The starting design is an antibody Fv directed at a VOC domain-containing protein from Gammaproteobacteria. All structures and binding effects described here are computed, and none has been measured. Residues are numbered sequentially along each chain.

Target: MIEALHLLVLRCKDIEVTKRFYSFLGLIFEKERHGGGPEHYAAMLSDTVFELYPASSEAYEDNSRIGLTVCEDAILPDALSNLGIPIESQHNFHDSIVYVVEDPDGRKVELAVPAHTKG

Starting design: VH: EVQLVQSGAEVKKPGDSLKISCKGSGYTFTDYPIGWVRQKPGKGLEWMGIIRTKDSFTRYSPSSLGQVSISVDKSISTAYLQWSSLKASDTAMYYCARGLYYLPYDLLFDSIAYWGQGTLVTVSS VL: QSVLTQPPSVSAAPGQKVTISCSGSNSKMERVDMSWYQQLPETAPKLLIYENDERPSGIPDRFSGSKSGTSATLGITGLQTGDEADYYCGTFDLDLLLFVFGTGTKVTVL

The Fv sits across two target helices. In CDR-H3, heavy-chain Leu108 rests against target Arg20, Phe21, Phe24 and Leu83, and heavy-chain Asp110 pairs with Arg20. CDR-H2 covers target Asn82 and Gly84. Light-chain Phe92, Leu94 and Leu97 meet the hydrophobic patch around Phe24 and Leu83, while acidic light-chain residues pair with target Lys19 and Lys31. Each design is built from, and compared with, the best so far, called the incumbent.

Design 1 carries heavy-chain F57Q, L108F and D110E; predicted target binding is greatly diminished. The replacements affect the ring over target Asn82 and Gly84, the leucine between the helices and the salt bridge to Arg20. No reliable pose emerges, so their effects cannot be separated.

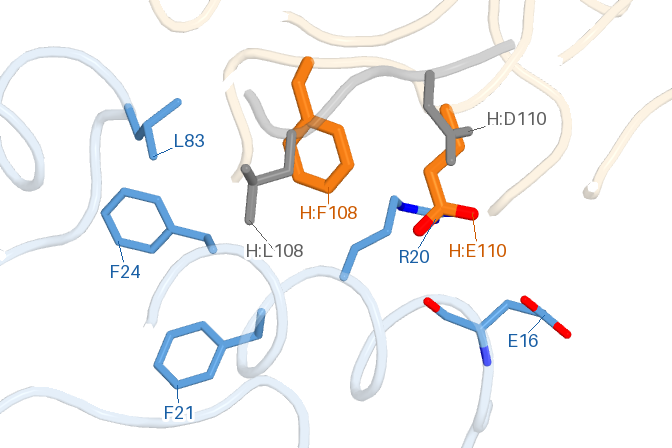
Heavy-chain L108F and D110E on the earlier pose near target Arg20, Phe24 and Leu83, with old side chains gray, new ones orange and target residues blue. These views use one predicted model apiece and draw its polar contacts as dashes; the text follows the consensus of the predictions, so the two can differ.

The sequence containing heavy-chain L103S and D106L, design 2, is predicted to bind about as tightly as the incumbent. Position 103 only grazes target Val17 either way. Leu106 adds target Phe21 to the Ile85 contact that aspartate made, but the salt bridge from light-chain Glu54 to target Lys31 disappears, perhaps offsetting the gain. Neither replacement is kept.

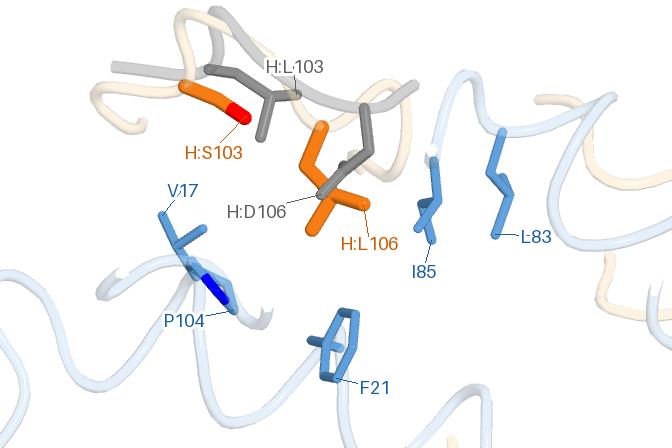
Heavy-chain D106L and L103S with target Val17, Phe21 and Ile85.

Design 3, the variant with heavy-chain F57Q and L108F and light-chain L97F, forms a much weaker predicted complex. Its placement is uncertain. Both leucines lay against target Phe24 and Leu83, so two added rings might crowd that patch, although F57Q could also be responsible.

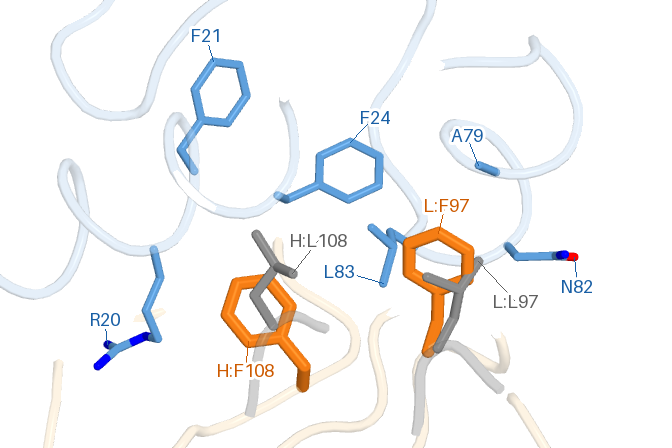
Heavy-chain L108F and light-chain L97F on the earlier pose near target Phe24, Ala79 and Leu83.

Design 4 carries heavy-chain L100P and light-chain L94F; predicted binding is greatly enhanced, and it becomes the incumbent. Light-chain Phe94 covers target Ser23 as well as the Phe24 that leucine reached. Position 100 makes no lasting contact before or after, yet the CDR-H3 contacts change. Heavy-chain Pro104 gains target Pro86 and Tyr105 gains target Phe21, while heavy-chain Tyr101 leaves target Glu16 and Arg20. Heavy-chain Arg52 also gains a hydrogen bond to the target Leu83 backbone. Proline restricts the backbone and may set the loop's shape, but neither replacement is tested alone.

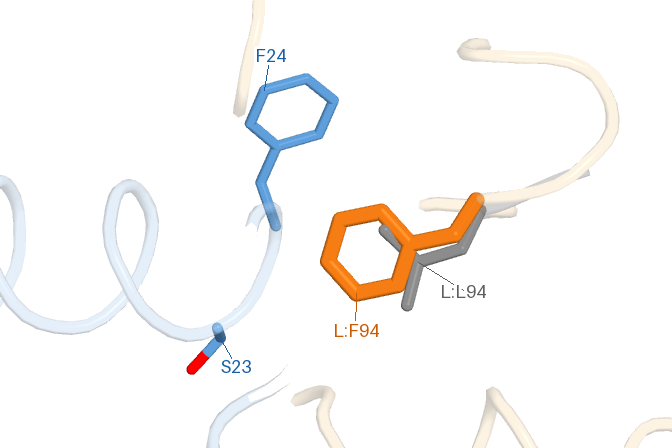
Light-chain L94F with target Ser23 and Phe24.

The sequence containing heavy-chain Y105V and light-chain D33H, design 5, is expected to bind far more loosely. Tyr105 lay against target Phe21, Ile85, Asp103 and Pro104 and hydrogen-bonded to the backbone of Glu102 and Asp103. The short valine retains only Ile85. His33 trades the salt bridge with target Lys19 for hydrogen bonds to Lys19 and Tyr41, apparently too little to compensate.

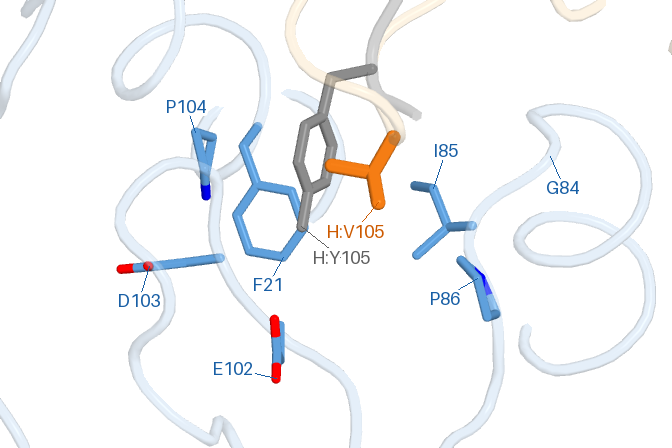
Heavy-chain Y105V with target Phe21, Ile85, Glu102, Asp103 and Pro104.

Design 6, with heavy-chain Y105G and light-chain R31F and D33T, forms a far weaker predicted complex. No binding mode is resolved. The replacements remove the tyrosine ring, the arginine that bonded to the target Ser23 backbone and the charge facing target Lys19.

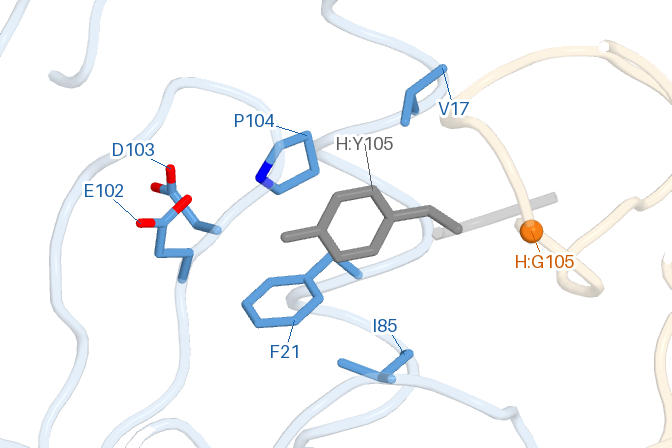
Heavy-chain Y105G on the earlier pose near target Phe21, Ile85 and Asp103.

Design 7 carries heavy-chain R52N and F109N and light-chain E51D; predicted binding is sharply diminished. Arg52 bonded to the backbone of target Leu83 and Gly84, Glu51 paired with target Lys31, and Phe109 only brushed target Arg20. Shorter side chains may not reach these partners, but the pose is too uncertain to tell.

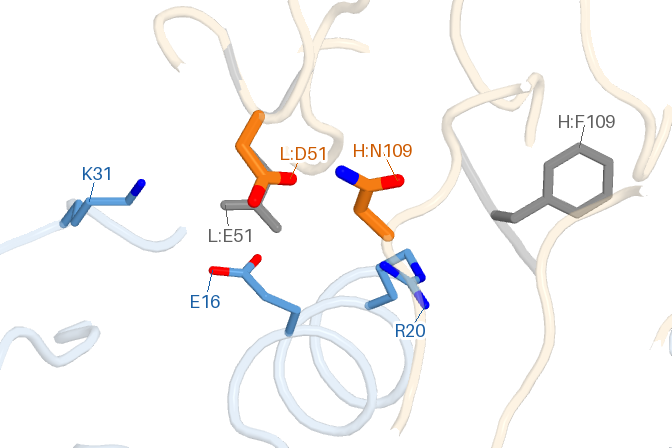
Light-chain E51D and heavy-chain F109N on the earlier pose near target Glu16, Arg20 and Lys31.

The sequence containing heavy-chain Y105Q and L107F and light-chain R31Y, design 8, is predicted to bind much more loosely. It has no dependable pose. Glutamine can hydrogen-bond but lacks the tyrosine's flat surface, Phe107 enlarges a marginal contact with target Leu83, and Tyr31 gives up the arginine's donor group.

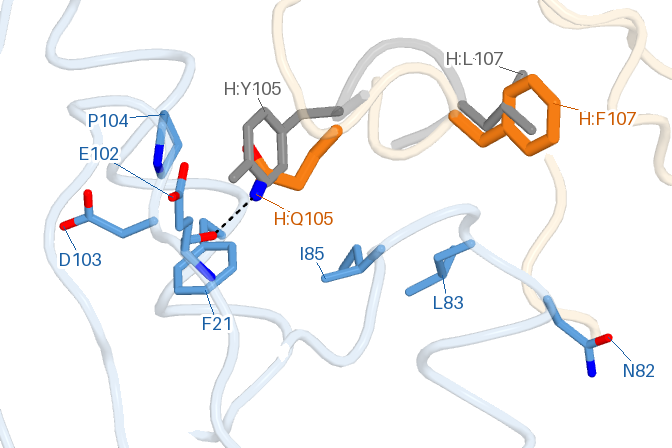
Heavy-chain Y105Q and L107F with target Phe21, Leu83 and Ile85.

Design 9, with light-chain D33S and F92Q, forms a much weaker modelled complex. Its orientation is unresolved. Losing the salt bridge to target Lys19 and putting a polar amide where a ring met target Leu83 are both plausible costs.

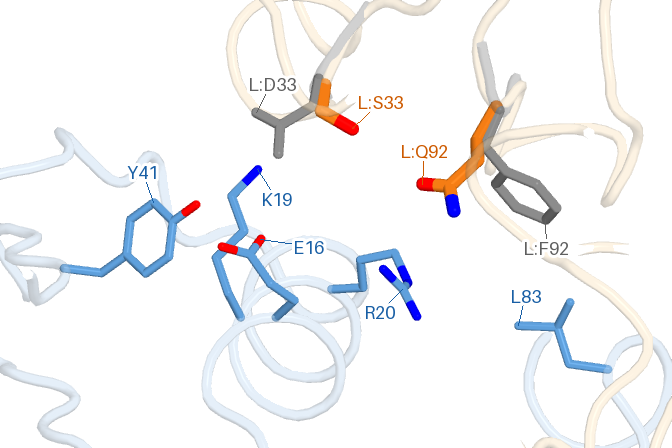
Light-chain D33S and F92Q on the earlier pose near target Lys19 and Leu83.

Design 10 carries heavy-chain Y102D and L108F and light-chain D33E; predicted binding is greatly diminished. Phe108 and Glu33 retain their predecessors' contacts. Asp102, however, loses the tyrosine's contacts with target Asp14, Val17 and Pro104, including a hydrogen bond to the Pro104 backbone. A small acid probably suits this partly hydrophobic, partly acidic site poorly.

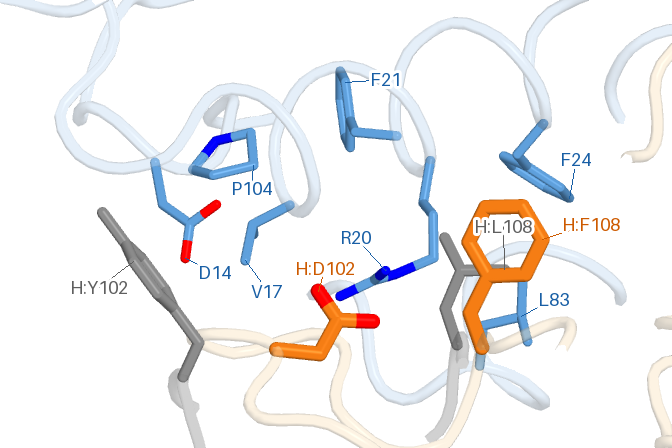
Heavy-chain L108F and Y102D with target Asp14, Val17, Arg20, Phe24 and Pro104.

The sequence containing heavy-chain P104L and light-chain F94D, design 11, is expected to bind far more loosely. The Fv cannot be placed reliably. The first replacement removes a rigid ring from against target Pro86, and the second puts a charge where an aromatic ring covered target Phe24.

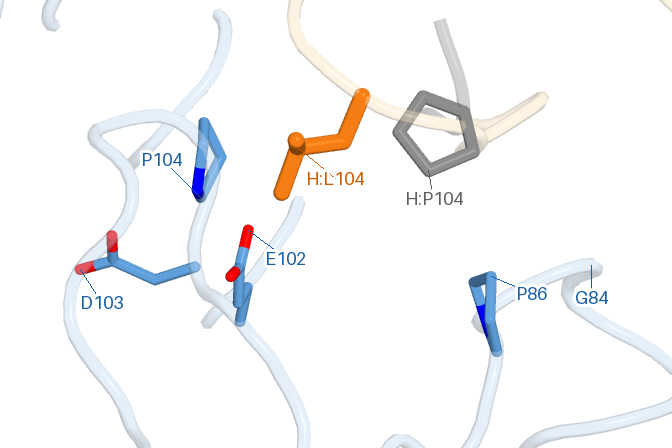
Heavy-chain P104L with target Gly84, Pro86 and Pro104.

Design 12, with heavy-chain F57I and D110A and light-chain E51L, forms a weaker predicted complex. Ile57 only skims target Asn82 and Gly84, which phenylalanine covered. Position 110 was already marginal at target Arg20 and remains so. Leu51 removes a like charge near target Glu16 but forfeits the salt bridge to target Lys31. Light-chain Asp53 takes up that pairing, possibly limiting the loss.

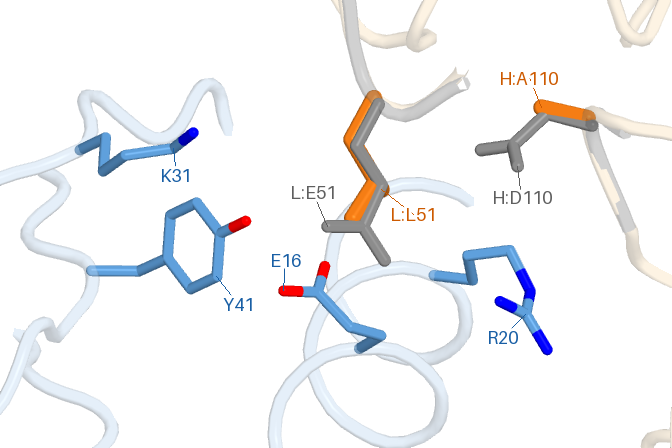
Light-chain E51L and heavy-chain D110A with target Glu16, Arg20 and Lys31.

Design 13 carries heavy-chain P100L and L103A; predicted binding is greatly diminished. Neither position steadily touches the target before or after. Nevertheless, heavy-chain Tyr101 returns to target Glu16 and Arg20, and heavy-chain Pro104 leaves target Pro86, reversing changes seen in design 4. This supports a loop-shaping role for Pro100, although L103A may contribute.

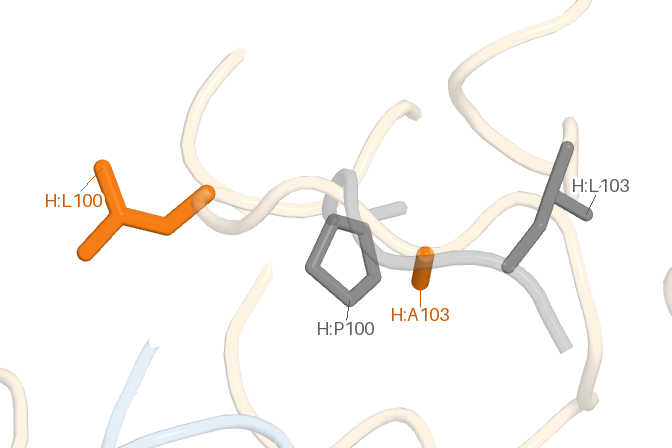
Heavy-chain P100L and L103A, with the earlier binder laid onto the new pose and no target residue near enough to draw.

The sequence containing heavy-chain L108W and light-chain L97Y, design 14, is predicted to bind much more loosely. Tyr97 keeps the leucine's contacts with target Ala79, Asn82 and Leu83. Trp108 stays on target Arg20 but exchanges Phe24 for Ser23 and Leu83. The pose shifts, and heavy-chain Arg52 and Phe57 lose contacts, suggesting that the added bulk displaces CDR-H2.

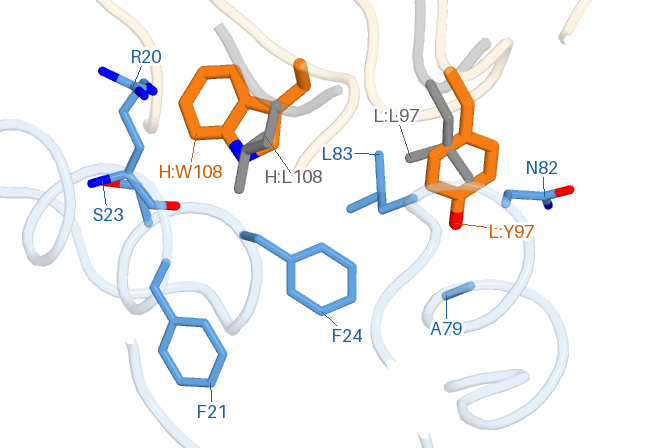
Heavy-chain L108W and light-chain L97Y with target Arg20, Phe24, Asn82 and Leu83.

Design 15, with heavy-chain Y105F and light-chain D53W and F94E, forms a far weaker predicted complex. No pose is trustworthy. Phe105 lacks the hydroxyl that probably bonded to the target backbone, Glu94 brings charge toward target Phe24, and Trp53 adds bulk at a position without steady contact. The hydroxyl's own contribution therefore remains unknown.

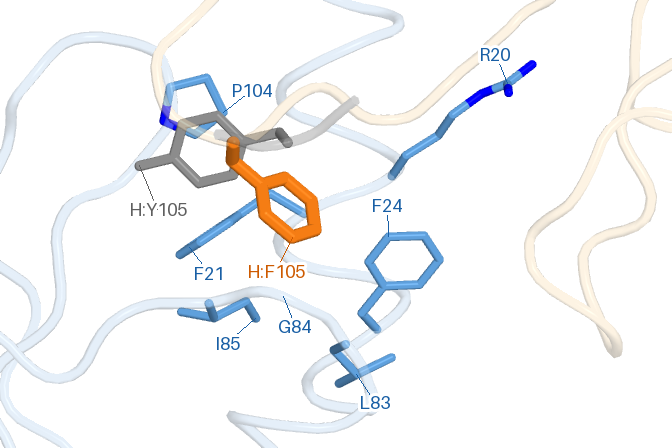
Heavy-chain Y105F with target Phe21, Ile85 and Pro104.

Design 16 carries heavy-chain F57Q and L108F; predicted binding is sharply diminished. Gln57 makes only glancing contact with target Ser81 and Asn82, while Phe108 keeps target Arg20 but loses Phe24. Heavy-chain Arg52 loses its backbone hydrogen bonds to target Leu83 and Gly84. This pair, also present in designs 1 and 3, is thus unfavorable without any third replacement.

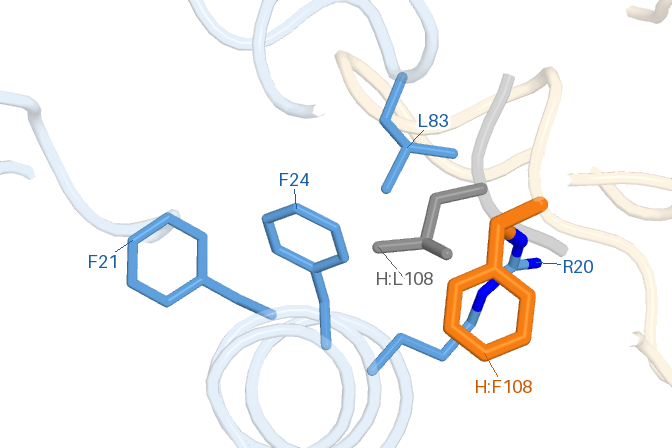
Heavy-chain L108F with target Arg20, Phe21, Phe24 and Leu83.

The sequence containing heavy-chain Y101G and L103F and light-chain F94Y, design 17, is predicted to bind more tightly and becomes the incumbent. Positions 101 and 103 have no steady contact before or after, and Tyr94 keeps target Phe24 but releases Ser23. Heavy-chain Phe57 gains target Leu83, heavy-chain Tyr105 gains target Val17, and light-chain Arg31 regains a bond to the target Phe24 backbone. Heavy-chain Arg52 and Arg59 lose backbone bonds to target Leu83 and Asn82, respectively. Contacts at the replaced positions do not explain the gain, which may reflect loop adjustment.

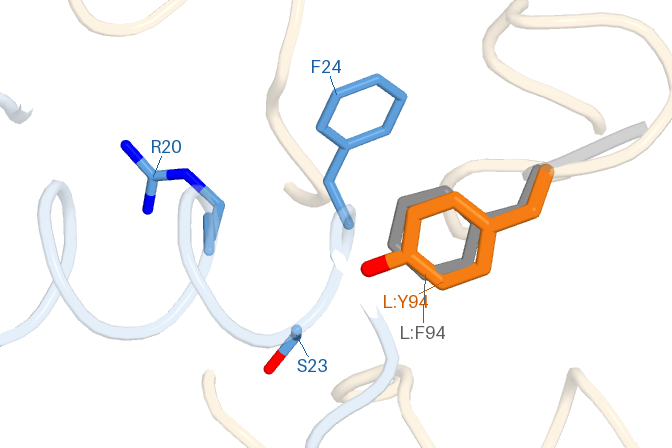
Light-chain F94Y with target Arg20, Ser23 and Phe24.

Design 17 is the best overall, with a confidently modelled interface and much stronger predicted binding than the start. It differs from the start by heavy-chain L100P, Y101G and L103F and light-chain L94Y.

Final design: VH: EVQLVQSGAEVKKPGDSLKISCKGSGYTFTDYPIGWVRQKPGKGLEWMGIIRTKDSFTRYSPSSLGQVSISVDKSISTAYLQWSSLKASDTAMYYCARGPGYFPYDLLFDSIAYWGQGTLVTVSS VL: QSVLTQPPSVSAAPGQKVTISCSGSNSKMERVDMSWYQQLPETAPKLLIYENDERPSGIPDRFSGSKSGTSATLGITGLQTGDEADYYCGTFDYDLLLFVFGTGTKVTVL

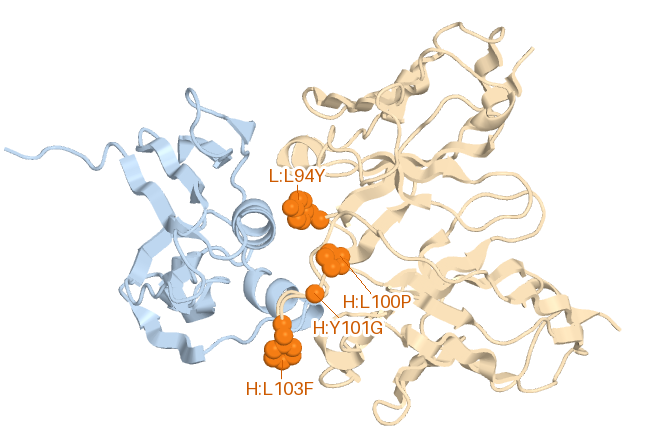
The final complex, with the target pale blue, the binder pale orange and side chains that differ from the start as orange spheres.

The predictions favor close hydrophobic coverage of target Phe24 and Leu83, with leucines at heavy-chain 108 and light-chain 97 and aromatic rings at light-chain 92 and 94. In CDR-H3, heavy-chain Tyr102 and Tyr105 combine ring contacts around target Val17, Phe21 and Pro104 with backbone hydrogen bonds, apparently aided by heavy-chain Pro100 and Pro104. Heavy-chain Phe57 covers target Asn82 to Gly84, heavy-chain Arg52 and light-chain Arg31 bond to backbone at the helix ends, and light-chain Asp33 and Glu51 pair with target Lys19 and Lys31.

The predictions disfavor larger rings at heavy-chain 108 or light-chain 97, acids at light-chain 94, replacement of heavy-chain Tyr102 or Tyr105, and loss of the lysine salt bridges. Because every design combines replacements, these preferences are inferred from groups of changes and are not established position by position.